# Reshaping an antibody against an N-acetyltransferase domain-containing protein

The target, an N-acetyltransferase domain-containing protein, has this sequence: MDIEIRKMTLEDVESTIELCNICFEESTDIAFAKETFQKYSDDENHIYLVGLKGNKIVAHLKITIIPTIYGEMATYAILNHVCVHPDYRREHYGTHLLDAAMNICKGKNVHSVELWSKNFRTAAHALYKKYGFIPQDAAYFKKVLD

The starting antibody Fv, numbered sequentially along its heavy (H:) and light (L:) chains, with target residues left unprefixed: VH: QVQLQQSGADLVRPGASVKLSCTASGFTLKDYLIHWVKQRPEQGLEWIGRIDPDKGTTKYAPKFQDKATLTADTSSNTAYLQLSSLTSEDTAVYYCGRGSNINSWGQGTTLTVSS VL: DIVMTQSQKLMSTSVGDRVSITCKASQIVDIDLAWYQQKPGQSPKPLIYLANVRHTGVPDRFTGSGSGTDFTLTINNVQSDDLADYFCLQLRSDPYTFGAGTKLELK

The two are predicted to dock like this:
């Protein structure tokens, strides 16, 4: 396991966005991404992790910690943009990154960790189920606002 | 196996300069940040700075900015710490370390500055 | 500079005990904290990064906890091989700064 895991820095944003654009076929604006990252970089509830092989960013996820007043255990987290570079998908890097994310969440007293994954991403679904995520019987609704 | 092999112990005179080496094996130096750390019994561990061998860029702790120079030679897979204008305060063990989290350490080089 | 304080410089313990070593930052470092073990005549060995993530090969009896400013390294079932100095390091902001260390010795 020669992957290094750490928090993303402002200097990493461009490389991380390039990875995400490849993995999710997105076209995120780098300047917008840097501005948004810098605005929220001191917020302990927004944790961007990168996995590196050498100085190359090859894996990423974002943790959003959400305090709530509802239910027995109020705080939960959402994982977004869980990805590994296509050329590096042979050896447990995704699992290693998820392990780090779960430890961080435990350390912040997070009760549960949730994620959303599009239906066509069947390999990702297999990974999440094997990792211990339970598919939920619920509908997902999105409304775009102008 | 990842290893950082540091140069051997050195005895130098005050006012001189010295260049300590840190040679990587089992990995390519230019792919990793390299840190340098000073250790003295009474003052503990002090971060000197880091170098990105690929870009050649450096960052230094303020107290070492006029004392230390970090360089790297990617062709020999070796990072260097140069210390100038040596005084007795520079007597210490110097470590190199690899990665953003400093996950691998060399064996250390003992530097003695004796007048 | 962020000052890292390890309030106990020396701790005596027995094999099989549970030991907690503390580290306090003068400013918020969130989870950007690492723990190292150092034995006499040896270089530091990494134990924990991101406050509570174990490095590969580190036994699970070593656990890190805390975030923000207050951090703890806990060693369960102390073994003779665990007798060493232990240092915290903050990696939140330059310059990186170490705690002064806590020496763990056998009673």
């Amino acid at each position: 396991m020669d992957i290094e895991i750490r928090k993303m820095t402002l200097e990493d944003v461009e490389s991380t966005i390039e990875l995400c654009n490849i993995c999710f076929e997105e076209s995120t604006d780098i300047a917008f991404a840097k501005e948004t990252f810098q605005k929220y970089s001191d917020d302990e509830n927004h944790i961007y992790l990168v996995g590196l092989k050498g100085n190359k960013i090859v894996a990423h996820l974002k943790i959003t910690i959400i305090p709530t007043i509802y239910g027995e255990m109020a705080t939960y987290a959402i994982l977004n943009h869980v990805c590994v570079h296509p050329d590096y998908r042979r050896e447990h890097y995704g699992t290693h990154l998820l392990d780090a994310a779960m430890n961080i969440c435990k350390g912040k007293n997070v009760h549960s960790v949730e994620l959303w994954s599009k239906n066509f991403r069947t390999a990702a679904h297999a990974l999440y189920k094997k990792y211990g995520f339970i598919p939920q019987d619920a509908a997902y609704f999105k409304k775009v606002l102008d | 196996q990842v290893q950082l092999q540091q140069s051997g112990a050195d005895l130098v005179r005050p006012g001189a300069s010295v260049k300590l080496s840190c040679t990587a094996s089992g990995f390519t130096l230019k792919d990793y940040l390299i840190h340098w750390v000073k250790q003295r019994p009474e003052q503990g561990l002090e971060w000197i700075g880091r170098i990105d061998p690929d870009k050649g860029t450096t960052k230094y702790a303020p107290k070492f900015q006029d004392k230390a120079t970090l360089t790297a030679d990617t062709s020999s897979n070796t990072a260097y710490l140069q210390l100038s204008s040596l005084t007795s305060e520079d007597t210490a063990v110097y470590y190199c370390g690899r990665g953003s989290n400093i996950n691998s350490w060399g064996q250390g080089t003992t530097l003695t500055v004796s007048s | 500079d962020i000052v890292m304080t390890q309030s106990q410089k020396l701790m005596s313990t027995s094999v099989g005990d549970r030991v907690s070593i503390t580290c306090k930052a003068s400013q918020i470092v969130d989870i950007d904290l690492a723990w190292y073990q150092q034995k006499p005549g040896q270089s530091p060995k990494p134990l924990i990064y991101l406050a509570n993530v174990r490095h590969t090969g580190v036994p699970d009896r070593f656990t890190g906890s805390g975030s923000g400013t207050d951090f703890t390294l806990t060693i369960n079932n102390v073994q003779s091989d665990d007798l060493a100095d232990y240092f915290c390091l903050q990696l939140r902001s330059d310059p990186y700064t170490f705690g002064a260390g806590t020496k763990l010795e056998l009673k």

All structures and outcomes here are computed predictions, not experimental measurements.

## Trial 1: H:Y32W and H:G99D

Swapping H:Y32W in CDR-H1 and H:G99D in CDR-H3 is predicted to diminish binding sharply. The tryptophan rests against G54, as the tyrosine does. H:G99 only grazes E4, whereas the aspartate presses against it, bringing negative charges together. Repulsion is a plausible cause, though the larger ring may contribute. The starting design remains the template.

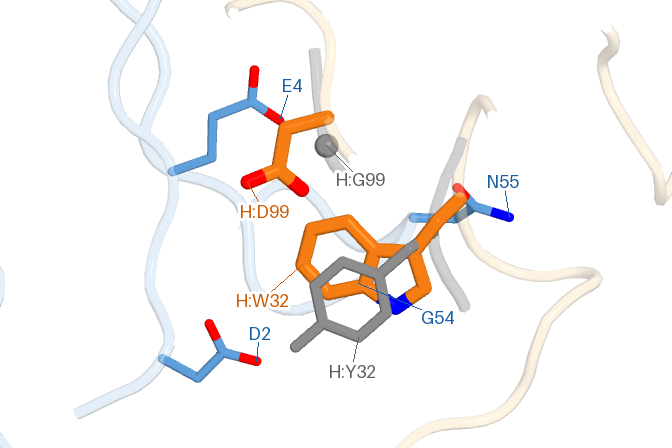
H:Y32W and H:G99D near D2, E4, G54 and N55, with old side chains gray, new ones orange and target residues blue. Throughout, dashed lines are the polar contacts of just the one model drawn; some don't hold up in repeat predictions, and the text doesn't count them.

## Trial 2: L:D30K and L:Y49F

With L:D30K and L:Y49F, the antibody is far less likely to bind, by the model. In the template, L:D30 of CDR-L1 forms salt bridges with K7 and K108, despite lying near the acidic E44, and the framework residue L:Y49 leans on I5. The variant has no reliable placement, so its contacts cannot be read. A lysine facing the target's lysines would probably turn attraction into repulsion, but the lost tyrosine hydroxyl could also matter.

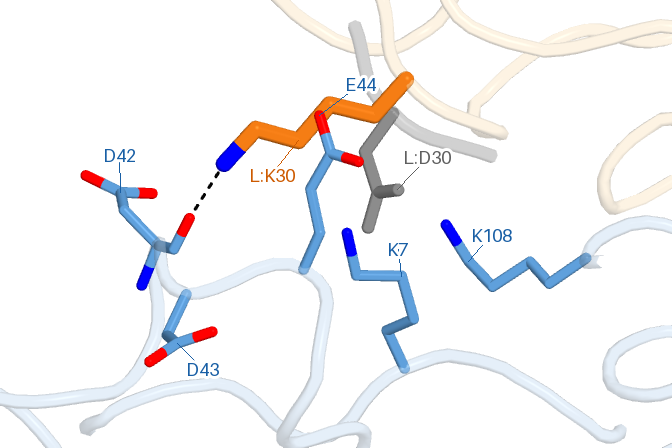
L:D30K with K7, D42, D43, E44 and K108.

## Trial 3: H:T57K and H:G99Y

The design carrying H:T57K and H:G99Y ranks better. Position H:57, in CDR-H2, has no lasting contact with the target before or after. Where glycine only grazes E4, H:Y99 lies against I3, E4 and G54 and hydrogen-bonds to the backbone of D2, L52 and G54. Tyrosine suits such a site because it offers both a broad surface and a polar tip.

Nearby, H:R98 gains a salt bridge with D2 and H:N101 settles against E4, while H:S100 loses side-chain hydrogen bonds to E4 and R6, and H:K30 loses its bond to N55. The tyrosine is the likelier source of the gain, though it is not tested alone. Both swaps enter the template.

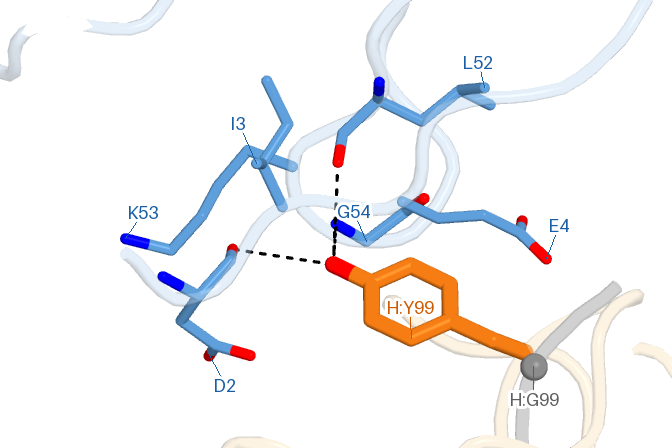
H:G99Y with D2, I3, E4, L52, K53 and G54.

## Trial 4: H:Y99S and H:N101Q

Predicted affinity is essentially unchanged by H:Y99S and H:N101Q. Serine gives up the tyrosine's network and only brushes E4, and the H:R98 salt bridge with D2 disappears. However, H:Q101 keeps the asparagine's bonds to E4 and the I5 backbone, adds a side-chain bond to E4 and reaches R6. H:S100 also regains its bonds to E4 and R6. These gains may offset the losses, suggesting that CDR-H3 can hold this strand in different ways. The template stays as it is.

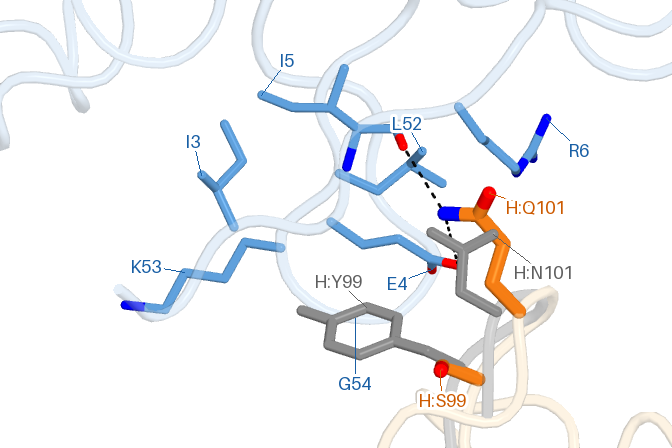
H:Y99S and H:N101Q with I3, E4, I5, R6, L52, K53 and G54.

## Trial 5: H:R98S and L:Y49R

Predicted binding is much weaker with H:R98S and L:Y49R, and the model cannot settle on a complex. Serine cannot replace the salt bridge from H:R98 to D2, and arginine puts a charge where an aromatic ring covers the hydrophobic I5. Either could be costly, although trial 4 suggests that losing the salt bridge can be tolerated.

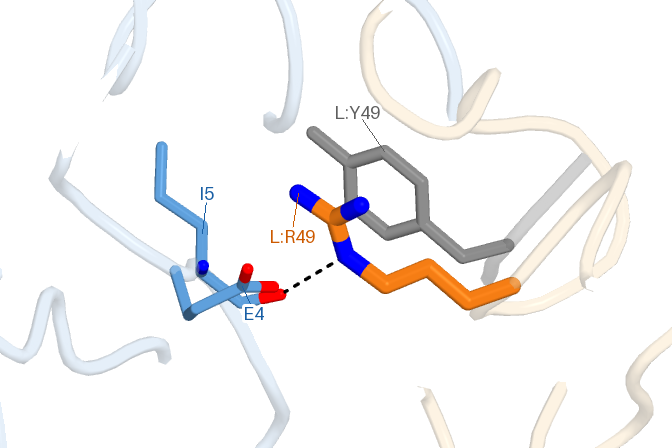
L:Y49R with E4 and I5.

## Trial 6: H:Y99R and L:D32Y

The pairing of H:Y99R with L:D32Y ranks far worse, leaving no dependable picture of the interface. Arginine might seem a match for the acidic D2 and E4, but the template's tyrosine works through backbone bonds and close packing, which a flexible, charged chain may not reproduce. Meanwhile, L:D32Y removes a CDR-L1 salt bridge with K7. The two effects cannot be separated.

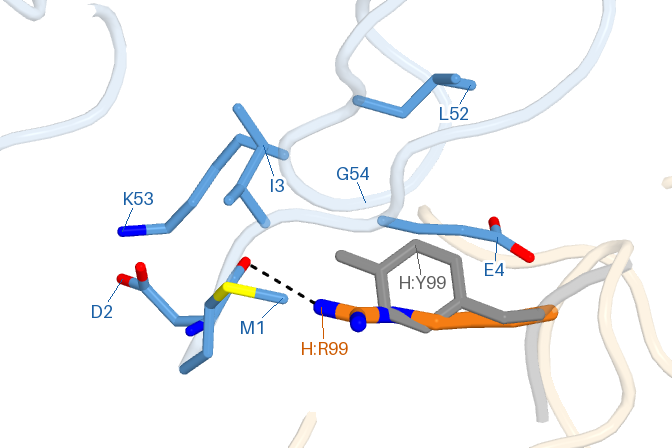
H:Y99R with M1, D2, I3, E4, L52, K53 and G54.

## Trial 7: H:Y32L and L:I31E

Predicted affinity decreases steeply with H:Y32L and L:I31E, and the binding arrangement becomes uncertain. In the template, H:Y32 hydrogen-bonds to D2 and covers G54, and leucine has no hydroxyl for that bond. L:I31 nestles against K7 and I104. A glutamate there could pair with a lysine, but it would also put a charge against the nonpolar I104, which may be unfavorable.

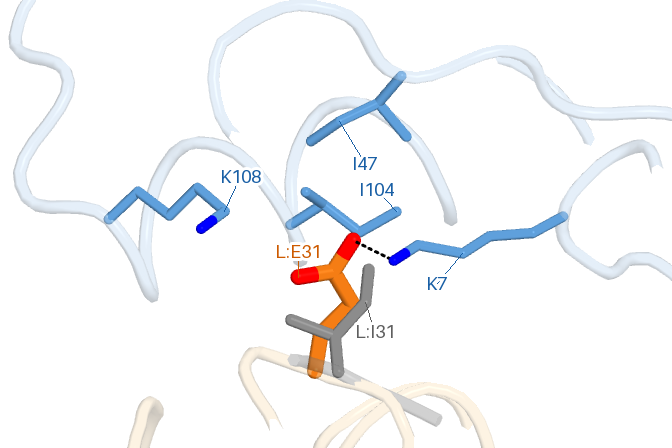
L:I31E with K7, I47, I104 and K108.

## Trial 8: H:N103K and L:V53I

Together, H:N103K and L:V53I are predicted to diminish binding. In CDR-H3, H:N103 skims I3 and E4, and lysine skims only I3. In CDR-L2, isoleucine keeps the valine's contact with A100 and extends to the target's N103. H:S100 regains its bond to R6, but H:Y99 loses contact with I3 and its bonds to the D2 and L52 backbone. That loosening may outweigh the gains, though which swap causes it is unclear.

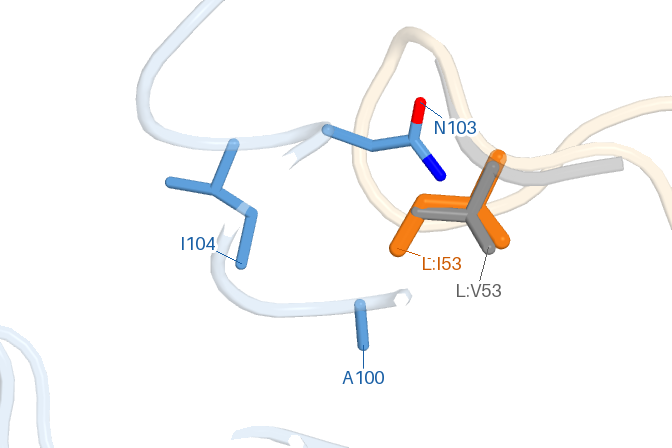
L:V53I with the target's A100, N103 and I104.

## Trial 9: H:D31E and L:R92K

With H:D31E and L:R92K, the design ranks about the same. H:D31 bonds to N55 through its backbone, which glutamate does equally well. In CDR-L3, lysine loses the arginine's salt bridge with D42 and remains near the like-charged K7. That bridge therefore appears dispensable, at least in this pairing. Neither swap is carried forward.

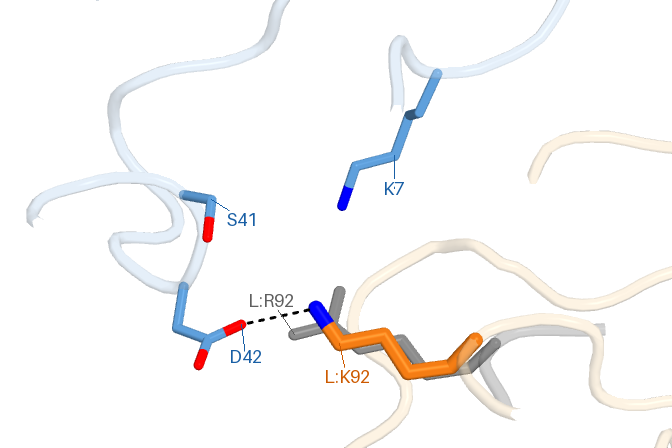
L:R92K with K7, S41 and D42.

## Trial 10: H:D52Q and L:Y49W

Combining H:D52Q with L:Y49W makes the antibody much less likely to bind, by the model, which finds no convincing way to seat it. H:D52, in CDR-H2, has only a glancing contact with N55, although it could help shape its loop. Tryptophan keeps L:49 aromatic, but its larger ring may not fit the space beside I5.

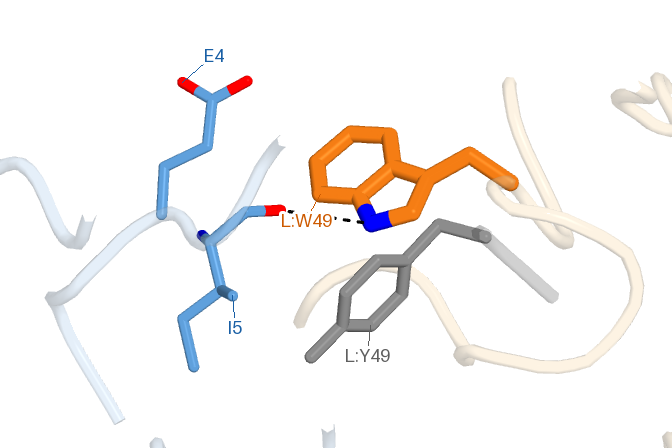
L:Y49W with E4 and I5.

## Trial 11: H:D31L and L:D32W

The swaps H:D31L and L:D32W rank far worse and yield no trustworthy complex. Leucine could in principle keep the backbone bonds from H:31 to N55, though it removes a negative charge. Tryptophan replaces the salt bridge to K7 with a bulky, neutral ring. As in trial 6, losing L:D32 accompanies a large drop, hinting that K7 needs a compact acidic partner.

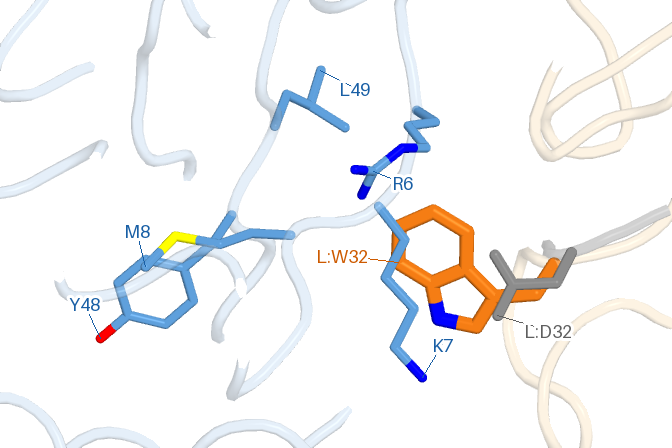
L:D32W with R6, K7, M8, Y48 and L49.

## Trial 12: L:I31F and L:R92N

Predicted binding is weaker with L:I31F and L:R92N. Phenylalanine keeps the isoleucine's contacts with K7 and I104 and also reaches I47 and K108. Asparagine gives up the bridge to D42 and only just meets K7, while L:D30 is no longer close to E44. With broader packing and less repulsion, the contacts do not readily explain the decline. The ring may simply fit less comfortably.

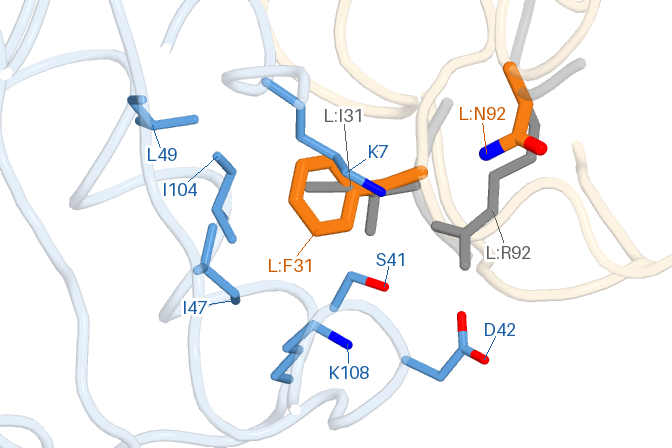
L:I31F and L:R92N with K7, S41, D42, I47, L49, I104 and K108.

## Trial 13: H:L33G and L:Y49F

Introducing H:L33G and L:Y49F causes a large decrease in predicted affinity. Glycine loses the leucine's faint contact with N55, and phenylalanine still rests on I5. Such small contact changes do not account for the drop. Glycine may loosen CDR-H1, or the tyrosine hydroxyl may matter, since L:Y49F also features in the large loss of trial 2.

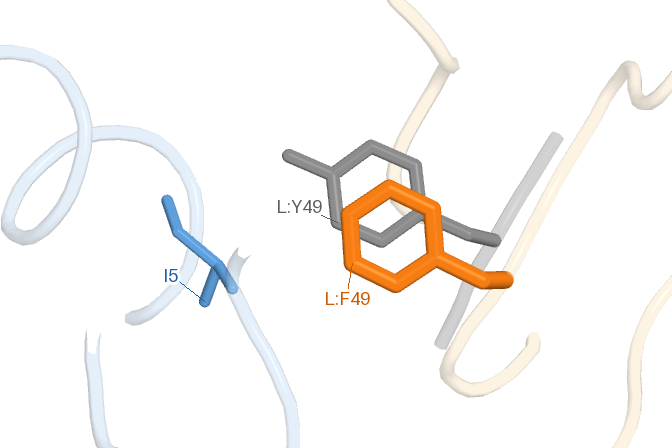
L:Y49F with I5.

## Trial 14: H:Y99G and H:N101Q

Predicted binding is far weaker with H:Y99G and H:N101Q. Glycine loses the tyrosine's network and merely grazes E4. H:Q101 touches R6 but lacks the asparagine's bonds to E4 and I5, although H:S100 regains bonds to E4 and R6.

This design differs from that of trial 4 only in having glycine instead of serine at H:99, so that difference accounts for the gap between them. Glycine's flexibility may leave the loop less able to hold H:Q101 against the strand.

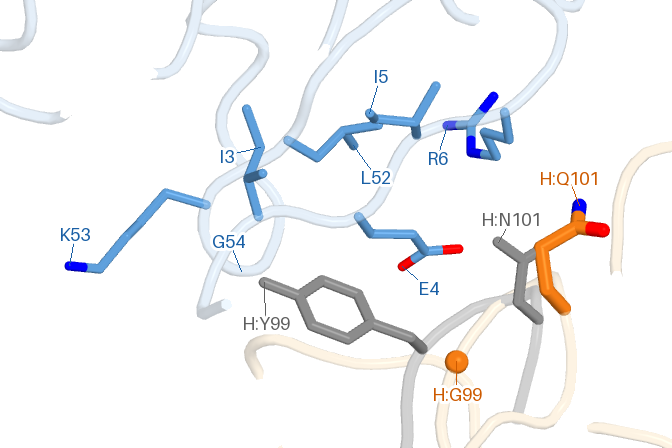
H:Y99G and H:N101Q with I3, E4, I5, R6, L52, K53 and G54.

## Trial 15: H:D31N and L:I31Y

The combination of H:D31N and L:I31Y is predicted to diminish binding greatly. Asparagine preserves the backbone bonds to N55. Tyrosine hydrogen-bonds to the I104 backbone and lies against I104 and K108, but loses the isoleucine's contact with K7. L:V53 gains contact with the target's N103, while L:D30 moves away from E44 and loses its salt bridge with K108. As with phenylalanine, a ring at L:31 may disturb CDR-L1, though the lost charge at H:31 could contribute.

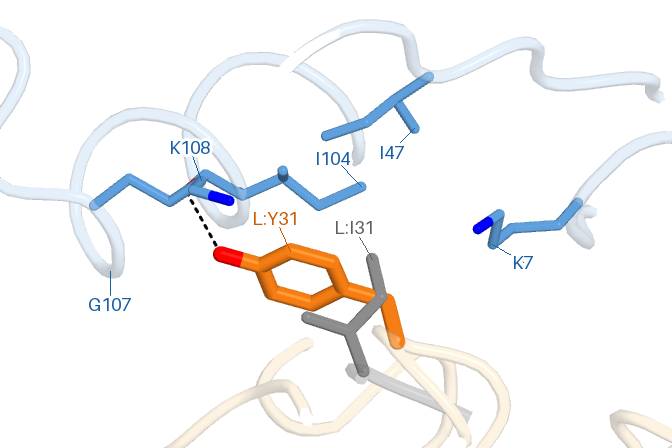
L:I31Y with K7, I47, I104, G107 and K108.

## Trial 16: H:L33T and L:H55Y

Predicted affinity increases with H:L33T and L:H55Y. Where leucine hardly reaches N55, H:T33 hydrogen-bonds to it through both backbone and side chain. A small hydroxyl-bearing residue is a natural partner for an asparagine amide. Position L:55, in CDR-L2, makes no persistent target contact with either side chain. The threonine offers the clearer explanation, but an indirect effect of the tyrosine remains possible. Both join the template.

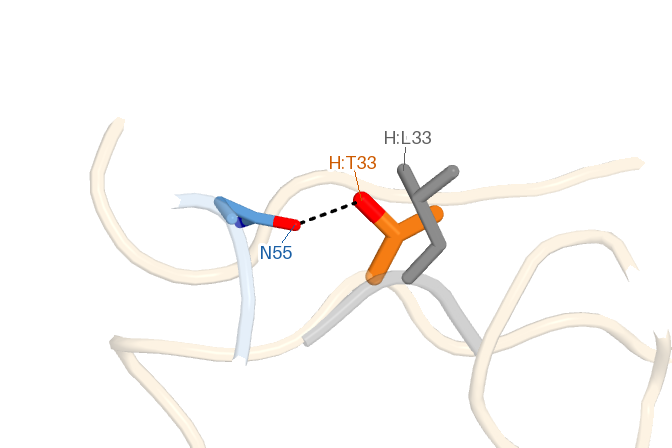
H:L33T with N55.

## Trial 17: H:N103R and L:Y96R

Swapping H:N103R and L:Y96R is predicted to boost binding. Asparagine only brushes I3, whereas H:R103 hydrogen-bonds to the backbone of M1 and I3. Its long side chain ends in a guanidinium group well suited to backbone carbonyls. Lysine makes no such bonds in trial 8, so charge alone is probably insufficient.

In exchange, H:Y99 loses contact with I3, and H:N101 loses its packing against E4 and its bond to I5. Position L:96, in CDR-L3, stays clear of the target, so any contribution from it is probably indirect. Both swaps are kept.

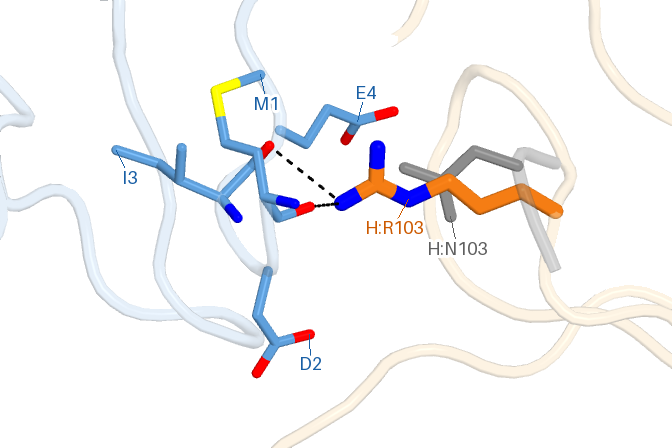
H:N103R with M1, D2, I3 and E4.

## The resulting design

The best design carries H:L33T, H:T57K, H:G99Y, H:N103R, L:H55Y and L:Y96R. It ranks far better than the start, and its interface is modelled with confidence.

Its sequences are: VH: QVQLQQSGADLVRPGASVKLSCTASGFTLKDYTIHWVKQRPEQGLEWIGRIDPDKGKTKYAPKFQDKATLTADTSSNTAYLQLSSLTSEDTAVYYCGRYSNIRSWGQGTTLTVSS VL: DIVMTQSQKLMSTSVGDRVSITCKASQIVDIDLAWYQQKPGQSPKPLIYLANVRYTGVPDRFTGSGSGTDFTLTINNVQSDDLADYFCLQLRSDPRTFGAGTKLELK

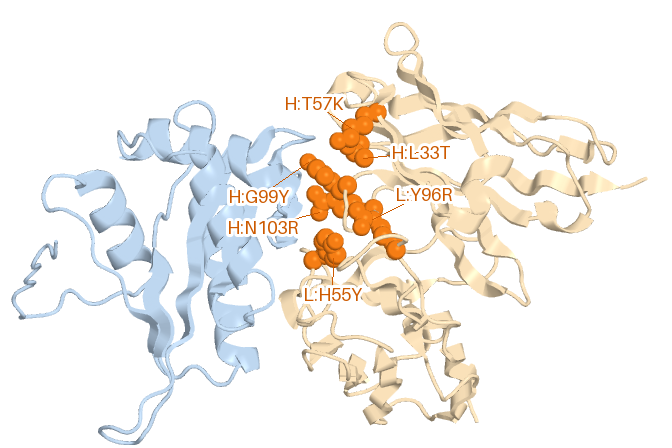
The whole final complex, with the target pale blue, the binder pale orange and side chains that differ from the start as orange spheres.

## What this target wants from a binder

The predictions favor a heavy chain that hydrogen-bonds to the target's N-terminal residues and the G54–N55 loop, often through the target's backbone. Tyrosine at H:99 spans these regions, arginine at H:103 reaches M1 and I3, and threonine at H:33 engages N55. Around them, H:Y32 and H:R98 meet D2, small polar residues at H:100 and H:101 hold E4, and H:31 bonds to N55 through its backbone.

On the light chain, the predictions favor aspartates at L:30 and L:32 facing the K7–K108 patch, with a compact hydrophobic residue at L:31 against I104. L:Y49 and L:L50 cover I5, while L:N52 and L:V53 meet the helix at the target's N103 and A100. The bridge from L:R92 to D42 seems less important.

The predictions disfavor glycine or charged residues at H:99, glycine at H:33, rings or glutamate at L:31, loss of the CDR-L1 aspartates, and the tested replacements of H:Y32 and L:Y49. Because swaps come in pairs, most of these preferences are inferences. Overall, the model favors well-placed hydrogen bonds and matched charges over added bulk.